Mutations in a nanobody directed at a Flavobacteriaceae macro domain-containing protein

The target is a macro domain-containing protein from Flavobacteriaceae, possibly a single domain of it.

Target sequence: MFKQTVASQNETLKKENMLPRGSALITTSGKLAKSGIYAIINAATGSMTKSGSLFEPTKDSLTQSIINSFKLLDANSYNKIAVPYICGGIFKTRMGVTNEQLAKLIIDVCFKANPDASKFVLVMIDYHIYKIFETILIKDYPKIDTKAILKQGSVTDFNIHKCNTIMNASNMEVLFGDGLAGAIGSATGDKVTINNQALAEIKTFWK

Starting nanobody (VHH), numbered sequentially along the chain: EVQLVESGGGLVQAGGSLRLSCVASGITFSKHFMAWYRQPPGNERDWVATIFKRLTDYADSVKGRFTVSRDNAKNTLYLQMNSLEPEDTATYYCWDYNNKIWGQGTLVTVSS

Predicted starting complex, target first:
């Protein structure tokens, strides 16, 4: 079995039109712009279809994808990002983590990226997951107003979170799949246009 | 201190073309989400198009006929409107999503 160099690994990803694990990529939001959500930041934690060290979602790739998502947040004083329960589906299983472990990781990385929580709102559609996030926030971040930064509802509903940007649980191809990503894609009203934007940005990344 | 000023509106015959401009001051255009909206007489303001860097989105009613673009050197946002129809008659506004500021609007009238 051959071990690939970093250059060879990058050529593989470039040929497949894939971002490296832990990347993030911004697109427009389609019809979500009408309500005030004008951007999607796609956190590319791993591959849905490929396995192996280049493609597996890990705690580190999730951490880096969240950090890179905050770096991409095109901030004026009014830019905020709504962060859903990313990687809560098949990627959680492949990472071998519990809901509590994943929730703590997401919370801790968001606060590392933005310690005063001025730029993010955590948005959980599932009430059980919401309560896990609530418990961790009260315990680990007691000086933060939990109700101000934790909401129950959909990231596609601007009125829930008032954020102009949403984070998407994406893959290395930045294609809308099922679950959370599929719901976001449907709410844009034009998955094809946004997928084509993502492809163009991936190609720019490799230049 | 951010200002957006639209221009280029006017009377045009159906099937014609028009290019609107939105000149901005006090911002770095290349990093903002910008949009065009329009308000037909007696109706609500409707979203037309969004641009961020080279990424664009369009309302279904204008896809294929309208093109949003920008010129960073001139600090100007454009809306190229082709194959105009009477239903395109409206006041057109540019919008800066990042600063939440509207321009004053420019009236487009499409005659049959």
């Amino acid at each position: 079995m051959f071990k690939q160099t970093v250059a060879s690994q990058n050529e593989t990803l470039k040929k497949e039109n894939m971002l490296p694990r832990g990347s993030a990529l911004i697109t427009t939001s389609g019809k979500l712009a009408k309500s005030g959500i004008y951007a999607i930041i796609n956190a590319a934690t791993g591959s849905m279809t490929k396995s192996g060290s280049l493609f597996e979602p890990t705690k580190d790739s999730l951490t880096q994808s969240i950090i890179n998502s905050f770096k991409l947040l095109d901030a004026n004083s009014y830019n905020k990002i709504a962060v859903p329960y990313i990687c809560g589906g098949i990627f959680k299983t492949r990472m071998g983590v519990t809901n509590e472990q994943l929730a703590k990781l997401i919370i801790d990385v968001c606060f590392k990226a933005n310690p005063d929580a001025s730029k993010f709102v955590l948005v959980m559609i599932d009430y059980h997951i919401y309560k896990i996030f609530e418990t961790i926030l009260i315990k680990d971040y007691p000086k933060i107003d939990t109700k101000a930064i934790l909401k129950q509802g959909s990231v596609t509903d601007f009125n829930i979170h008032k954020c102009n940007t949403i984070m998407n649980a994406s893959n290395m191809e930045v294609l809308f799949g099922d679950g959370l990503a599929g719901a976001i894609g449907s709410a844009t009203g034009d998955k094809v246009t946004i997928n084509n934007q993502a492809l163009a940005e991936i190609k720019t990344f490799w230049k | 201190e951010v200002q957006l000023v639209e221009s280029g509106g006017g009377l045009v015959q159906a099937g014609g073309s028009l290019r609107l401009s939105c000149v901005a001051s006090g911002i770095t255009f290349s990093k903002h989400f910008m949009a065009w909206y329009r308000q037909p007489p007696g109706n609500e303001r409707d979203w037309v198009a969004t641009i961020f860097k080279r990424l664009t989105d369009y309302a279904d009613s204008v896809k294929g006929r309208f093109t949003v673009s920008r010129d960073n050197a001139k600090n100007t946002l454009y809306l190229q409107m082709n194959s105009l129809e009477p239903e395109d008659t409206a006041t057109y506004y540019c919008w800066d999503y990042n600063n939440k500021i509207w321009g004053q609007g420019t009236l487009v009238t499409v005659s049959s």

All structures and effects on binding described here are computed rather than measured.

Round 1. The starting nanobody, the first incumbent, receives Phe33→His in CDR1, where the phenyl ring packs against target Ile26, Thr28, Tyr38 and Ala39. The mutation is predicted to weaken binding and is dropped. The variant cannot be placed reliably on the target, so its contacts are unknown. Histidine is smaller and more polar, and probably suits this largely nonpolar patch less well.

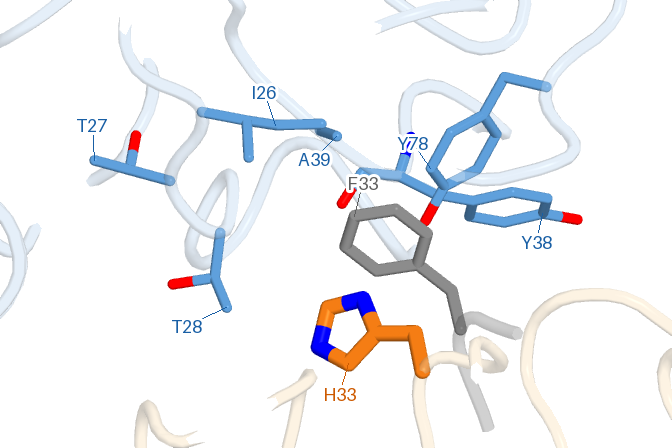
Phe33→His beside target Ile26, Thr28, Tyr38 and Ala39, with the old side chain in gray, the new one in orange and target residues in blue. Only one of the repeated predictions is pictured each time, with dashes for its possible hydrogen bonds; some don't hold up in repeat predictions, and the text doesn't count them.

Round 2. Thr50→Trp in CDR2 is paired with Asn98→Tyr in CDR3. Thr50 only grazes target Ala33, while Asn98 lies loosely against target Tyr38, Asp74, Asn76, Tyr78 and Asn79. Predicted affinity decreases, and the incumbent stands. No dependable binding geometry emerges. Either large ring may need more room than its site offers, but their effects cannot be separated.

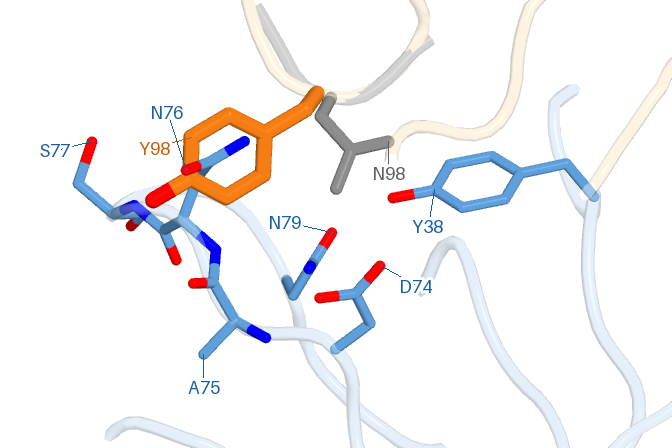
Asn98→Tyr, with the variant laid onto the earlier design's pose, near target Tyr38, Asp74, Asn76 and Asn79.

Round 3. Asp57→Ser in CDR2 comes with Asn99→Pro in CDR3. Asp57 hydrogen-bonds to target Thr28 and to the backbone of Gly30, on which it also rests, whereas Asn99 merely brushes target Asn76 and Tyr78. The pair is predicted to be damaging and is discarded. The modelled placement is uncertain. Serine may be too short to keep the aspartate's hydrogen bonds, or proline may distort CDR3.

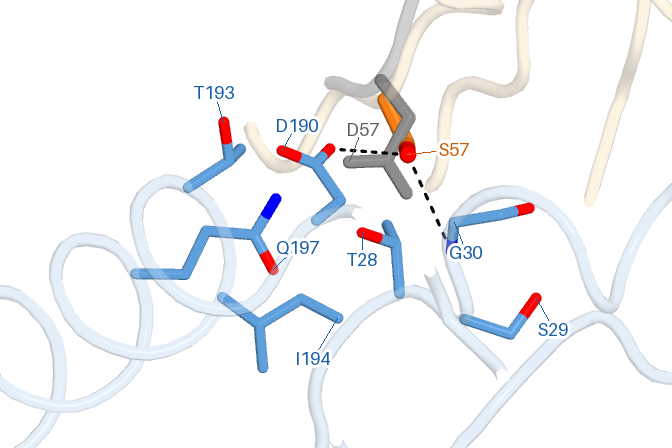
Asp57→Ser near target Thr28, Ser29, Gly30 and Asp190.

Round 4. Thr56→Val alters a CDR2 residue whose backbone hydrogen-bonds to Gln197, in a target helix. Predicted binding is improved, and the variant becomes the incumbent. Val56 makes the same bond, so the contacts do not explain the gain. Valine keeps threonine's branched shape with a methyl in place of the hydroxyl, which may be a better match for the loop's local conformation.

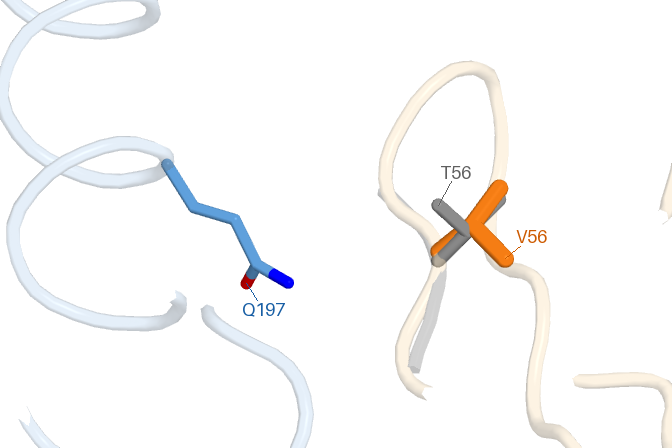
Thr56→Val next to target Gln197.

Round 5. Tyr97→Ile replaces a CDR3 ring that packs against target Tyr38. This is predicted to diminish binding, and Tyr97 stays. Ile97 still touches Tyr38, and new contacts appear elsewhere: binder Tyr37 hydrogen-bonds to the same tyrosine, while binder Phe33 and Phe52 reach target Tyr78 and Asn76, respectively. These additions leave the decline unexplained, though a bulky branch so near the backbone may fit awkwardly.

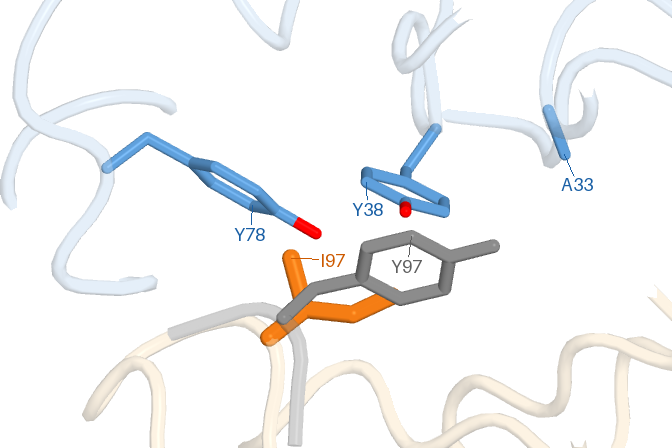
Tyr97→Ile near target Ala33, Tyr38 and Tyr78.

Round 6. Phe33→Thr is combined with Asn99→Phe. Phe33 covers target Ile26, Thr28, Tyr38 and Ala39, and Asn99 has only a glancing contact with target Tyr78. Predicted affinity decreases sharply, so neither mutation is kept. The model settles on no trustworthy arrangement. Loss of the well-packed ring at position 33 is the likelier cause, although this pair alone cannot establish that.

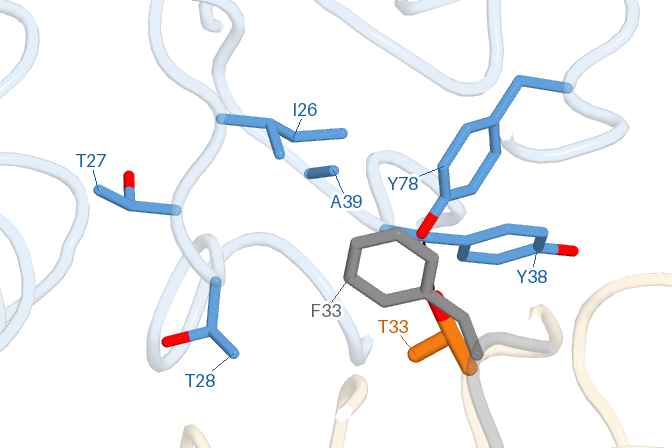
Phe33→Thr beside target Ile26, Thr28, Tyr38 and Ala39.

Round 7. Phe33→Trp and Val56→Phe enlarge two side chains, the first seated on target Ile26, Thr28, Tyr38 and Ala39, the second on a residue whose backbone bonds to target Gln197. Predicted binding is reduced, and the incumbent remains. Phe56 preserves the backbone bond, and Trp33 keeps three partners but loses Tyr38. Binder Trp47 also parts from target Lys31, and binder Phe52 from target Ile26. The added bulk may shift the nanobody, with either mutation potentially responsible.

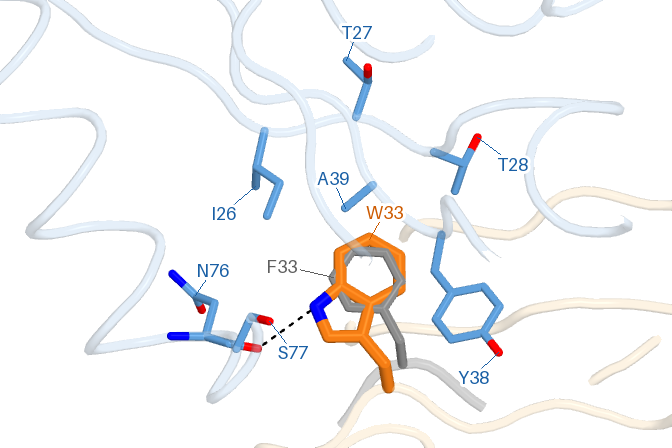
Phe33→Trp beside target Ile26, Thr28, Tyr38 and Ala39.

Round 8. Asn99→Phe is made alone, at a position that skims target Tyr78. Predicted binding is essentially unchanged, and the mutation is not adopted. Phe99 finds no lasting contact with the target, consistent with a peripheral site. Because the incumbent is the same as in round 6, the large loss there now points mainly to Phe33→Thr.

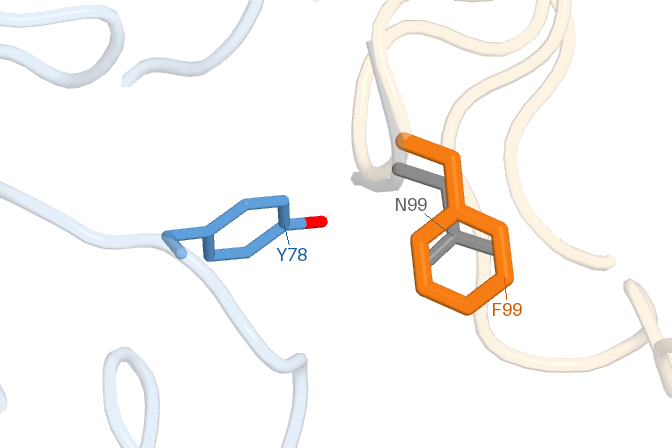
Asn99→Phe near target Tyr78.

Round 9. Phe52→Leu changes a CDR2 residue that rests on Ile26, in a target strand. The mutation is predicted to weaken binding greatly and is set aside. The complex is too uncertain for contacts to be read. Leucine is also hydrophobic, so the difficulty may be one of size or shape, given how this particular incumbent sits on the target.

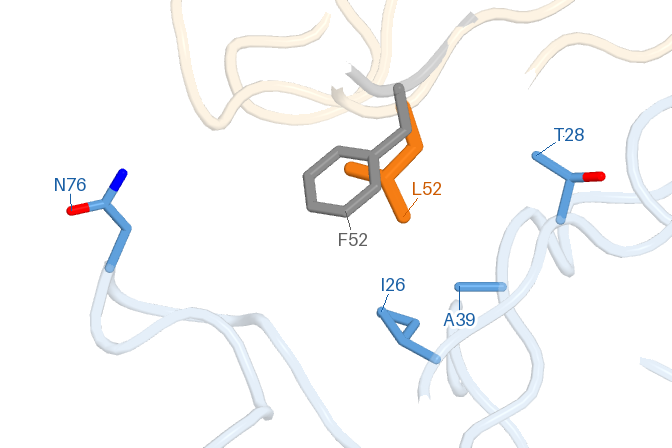
Phe52→Leu near target Ile26, Thr28, Ala39 and Asn76.

Round 10. Asp57→Asn removes a negative charge lying close to target Asp190. The aspartate also packs on target Thr28 and Gly30, hydrogen-bonding to the former and to the backbone of the latter. The exchange is predicted to be tolerated, without clear benefit, and Asp57 is retained. Asn57 keeps both hydrogen bonds, while binder Phe33 and Thr50 gain contacts with target Thr27 and Thr28, respectively. The charge seems dispensable, yet relieving the repulsion apparently achieves little by itself.

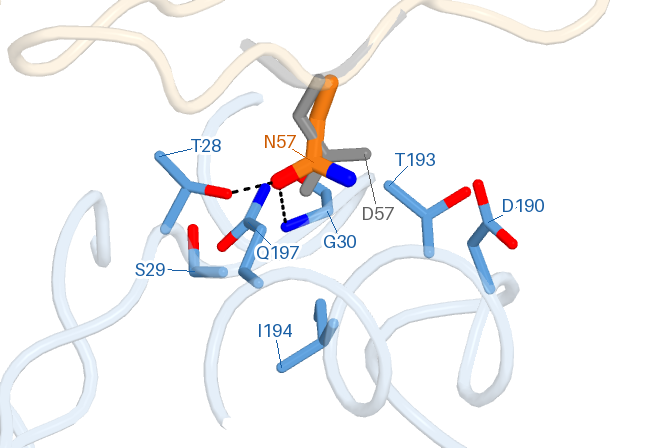
Asp57→Asn near target Thr28, Gly30 and Asp190.

Round 11. Tyr97→Ser puts a small polar side chain in place of the ring lying against target Tyr38. It is predicted to strengthen binding and joins Val56 in the incumbent. Ser97 still contacts Tyr38, which now hydrogen-bonds with binder Tyr37 and Trp95. Binder Phe52 reaches target Asn76, while binder Leu55 leaves target Glu201. Isoleucine also permitted the Tyr37 bond, so that bond is not sufficient. Serine may leave more room for Tyr38 to settle against the nanobody and engage Trp95 too.

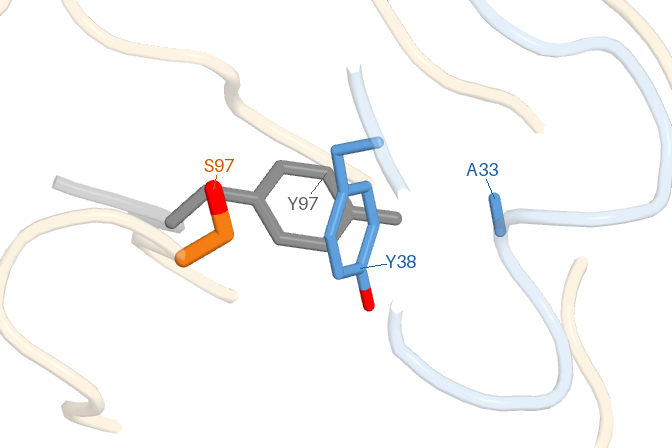
Tyr97→Ser near target Ala33 and Tyr38.

Round 12. Asp57→Tyr is introduced with Asn98→Ser. Asp57 has its hydrogen bonds to target Thr28 and the Gly30 backbone, and Asn98 now bonds to the backbone of target Asn76. Predicted affinity increases, and both are carried forward. Tyr57 spreads across target Thr28, Gly30, Lys31, Asp190 and Thr193 and hydrogen-bonds to Asp190, while Ser98 bonds to target Asn79. Binder Phe33 trades target Thr28 for Asn79 and Asn164, and binder Ala35 meets target Tyr38. Binder Tyr37 loses a bond to the target Ala33 backbone, and binder Trp47 leaves target Gly30. A broad ring that donates a hydrogen bond to a nearby acid is a plausible source of the gain, but Ser98 may contribute as well.

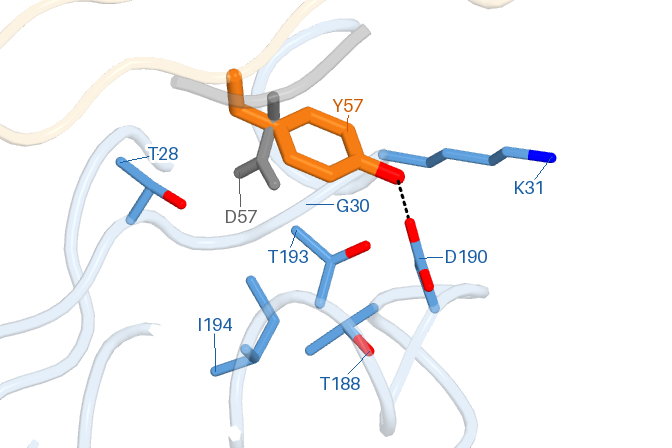
Asp57→Tyr among target Thr28, Gly30, Lys31, Asp190 and Thr193.

Round 13. Asn99→Phe is applied to the updated incumbent, in which Asn99 still makes only slight contact with target Tyr78. It is predicted to diminish binding and is not retained. Phe99 now packs on Tyr78, and binder Arg54 gains a hydrogen bond to target Thr204. However, binder Phe33, Ala35 and Leu55 lose their respective contacts with target Asn164, Tyr38 and Ile26. Engaging the edge of the site may pull the nanobody away from its center, a cost not evident in round 8, where the ring had no steady partner.

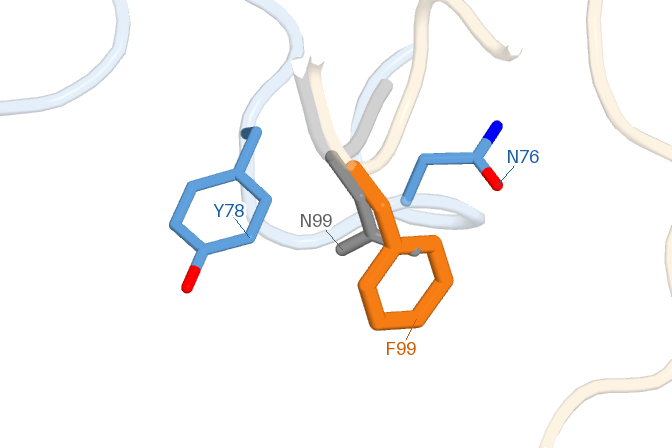
Asn99→Phe near target Asn76 and Tyr78.

Round 14. Tyr57→Leu accompanies Asn99→Phe. Tyr57 lies on target Thr28, Gly30, Lys31, Asp190 and Thr193 and bonds to Asp190, whereas Asn99 hardly reaches target Tyr78. The combination is predicted to be severely damaging, and the incumbent holds. No credible docking arrangement is found. The loss exceeds that from Phe99 alone, suggesting that leucine adds to it, perhaps because it cannot form the side-chain hydrogen bonds that aspartate, asparagine and tyrosine each make here.

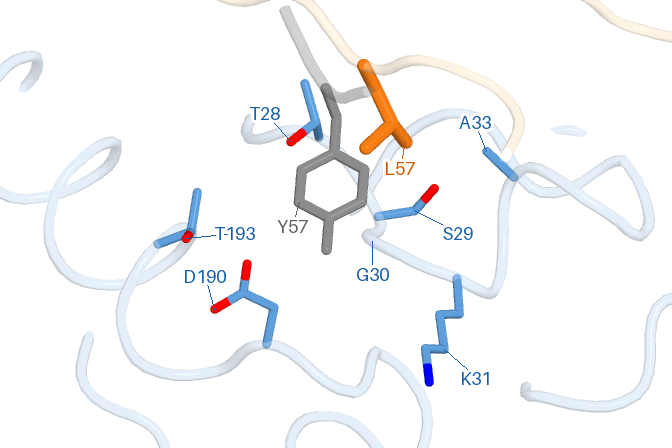
Tyr57→Leu near target Thr28, Gly30, Lys31, Asp190 and Thr193.

Round 15. Phe52→Leu is made in the incumbent carrying Val56, Tyr57, Ser97 and Ser98, where Phe52 packs on target Ile26. It is predicted to boost binding greatly and is adopted. Leu52 contacts target Ile26, Thr28 and Ala39. Binder Phe33 gives up target Tyr38, binder Leu55 gives up target Ile26, and a salt bridge between binder Asp46 and target Lys34 disappears. The reversal from round 9 must depend on the intervening mutations at positions 57, 97 and 98. They may reseat the nanobody so that leucine fits beside Thr28, which Phe33 vacated in round 12.

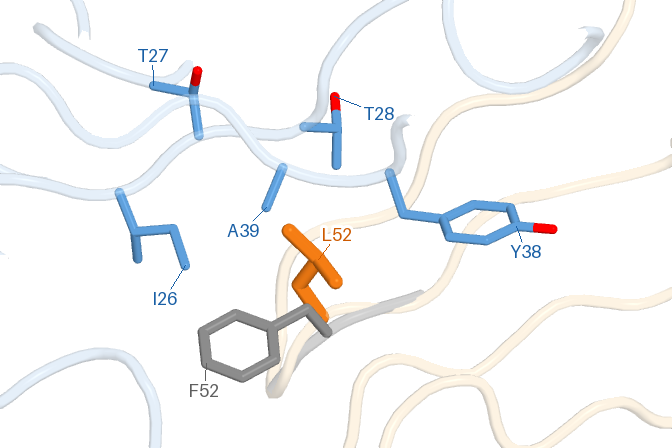
Phe52→Leu beside target Ile26, Thr28, Tyr38 and Ala39.

The best design overall is that of round 15, carrying Phe52→Leu, Thr56→Val, Asp57→Tyr, Tyr97→Ser and Asn98→Ser. Its predicted binding is far better than that of the starting nanobody, and its interface is modelled with confidence.

Final sequence: EVQLVESGGGLVQAGGSLRLSCVASGITFSKHFMAWYRQPPGNERDWVATILKRLVYYADSVKGRFTVSRDNAKNTLYLQMNSLEPEDTATYYCWDSSNKIWGQGTLVTVSS

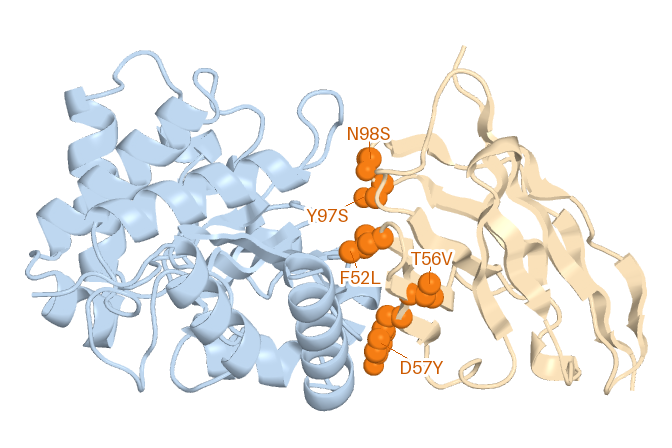
The whole final complex, with the target in pale blue, the binder in pale orange and side chains that differ from the start as orange spheres.

The predictions favor closely fitted hydrophobic side chains over target Ile26, Thr28 and Ala39: phenylalanine at binder position 33 and, once Tyr57, Ser97 and Ser98 are present, leucine at 52. Target Tyr38 is a second anchor, enclosed by binder Ala35, Tyr37, Thr50, Trp95 and Ser97 and hydrogen-bonded by Tyr37 and Trp95. A small polar residue is preferred at 97, where serine also bonds to target Asn164. Position 57 appears to need a hydrogen-bonding side chain of sufficient reach. The favored choice is tyrosine, bonded to target Asp190, together with Ser98, which bonds to target Asn79 and the Tyr78 backbone. Valine is preferred at 56, whose backbone holds target Gln197. Salt bridges from binder Arg54 to target Glu201 and from binder Asp60 to target Lys31 flank the site, though neither is tested by mutation.

The predictions discourage replacing Phe33, placing isoleucine at 97 or leucine at 57, and adding phenylalanine at 99. The Trp50 and Tyr98, Ser57 and Pro99, and Trp33 and Phe56 combinations are disfavored only as pairs. New contacts do not guarantee better predicted binding, and a mutation's value can reverse as the rest of the interface changes.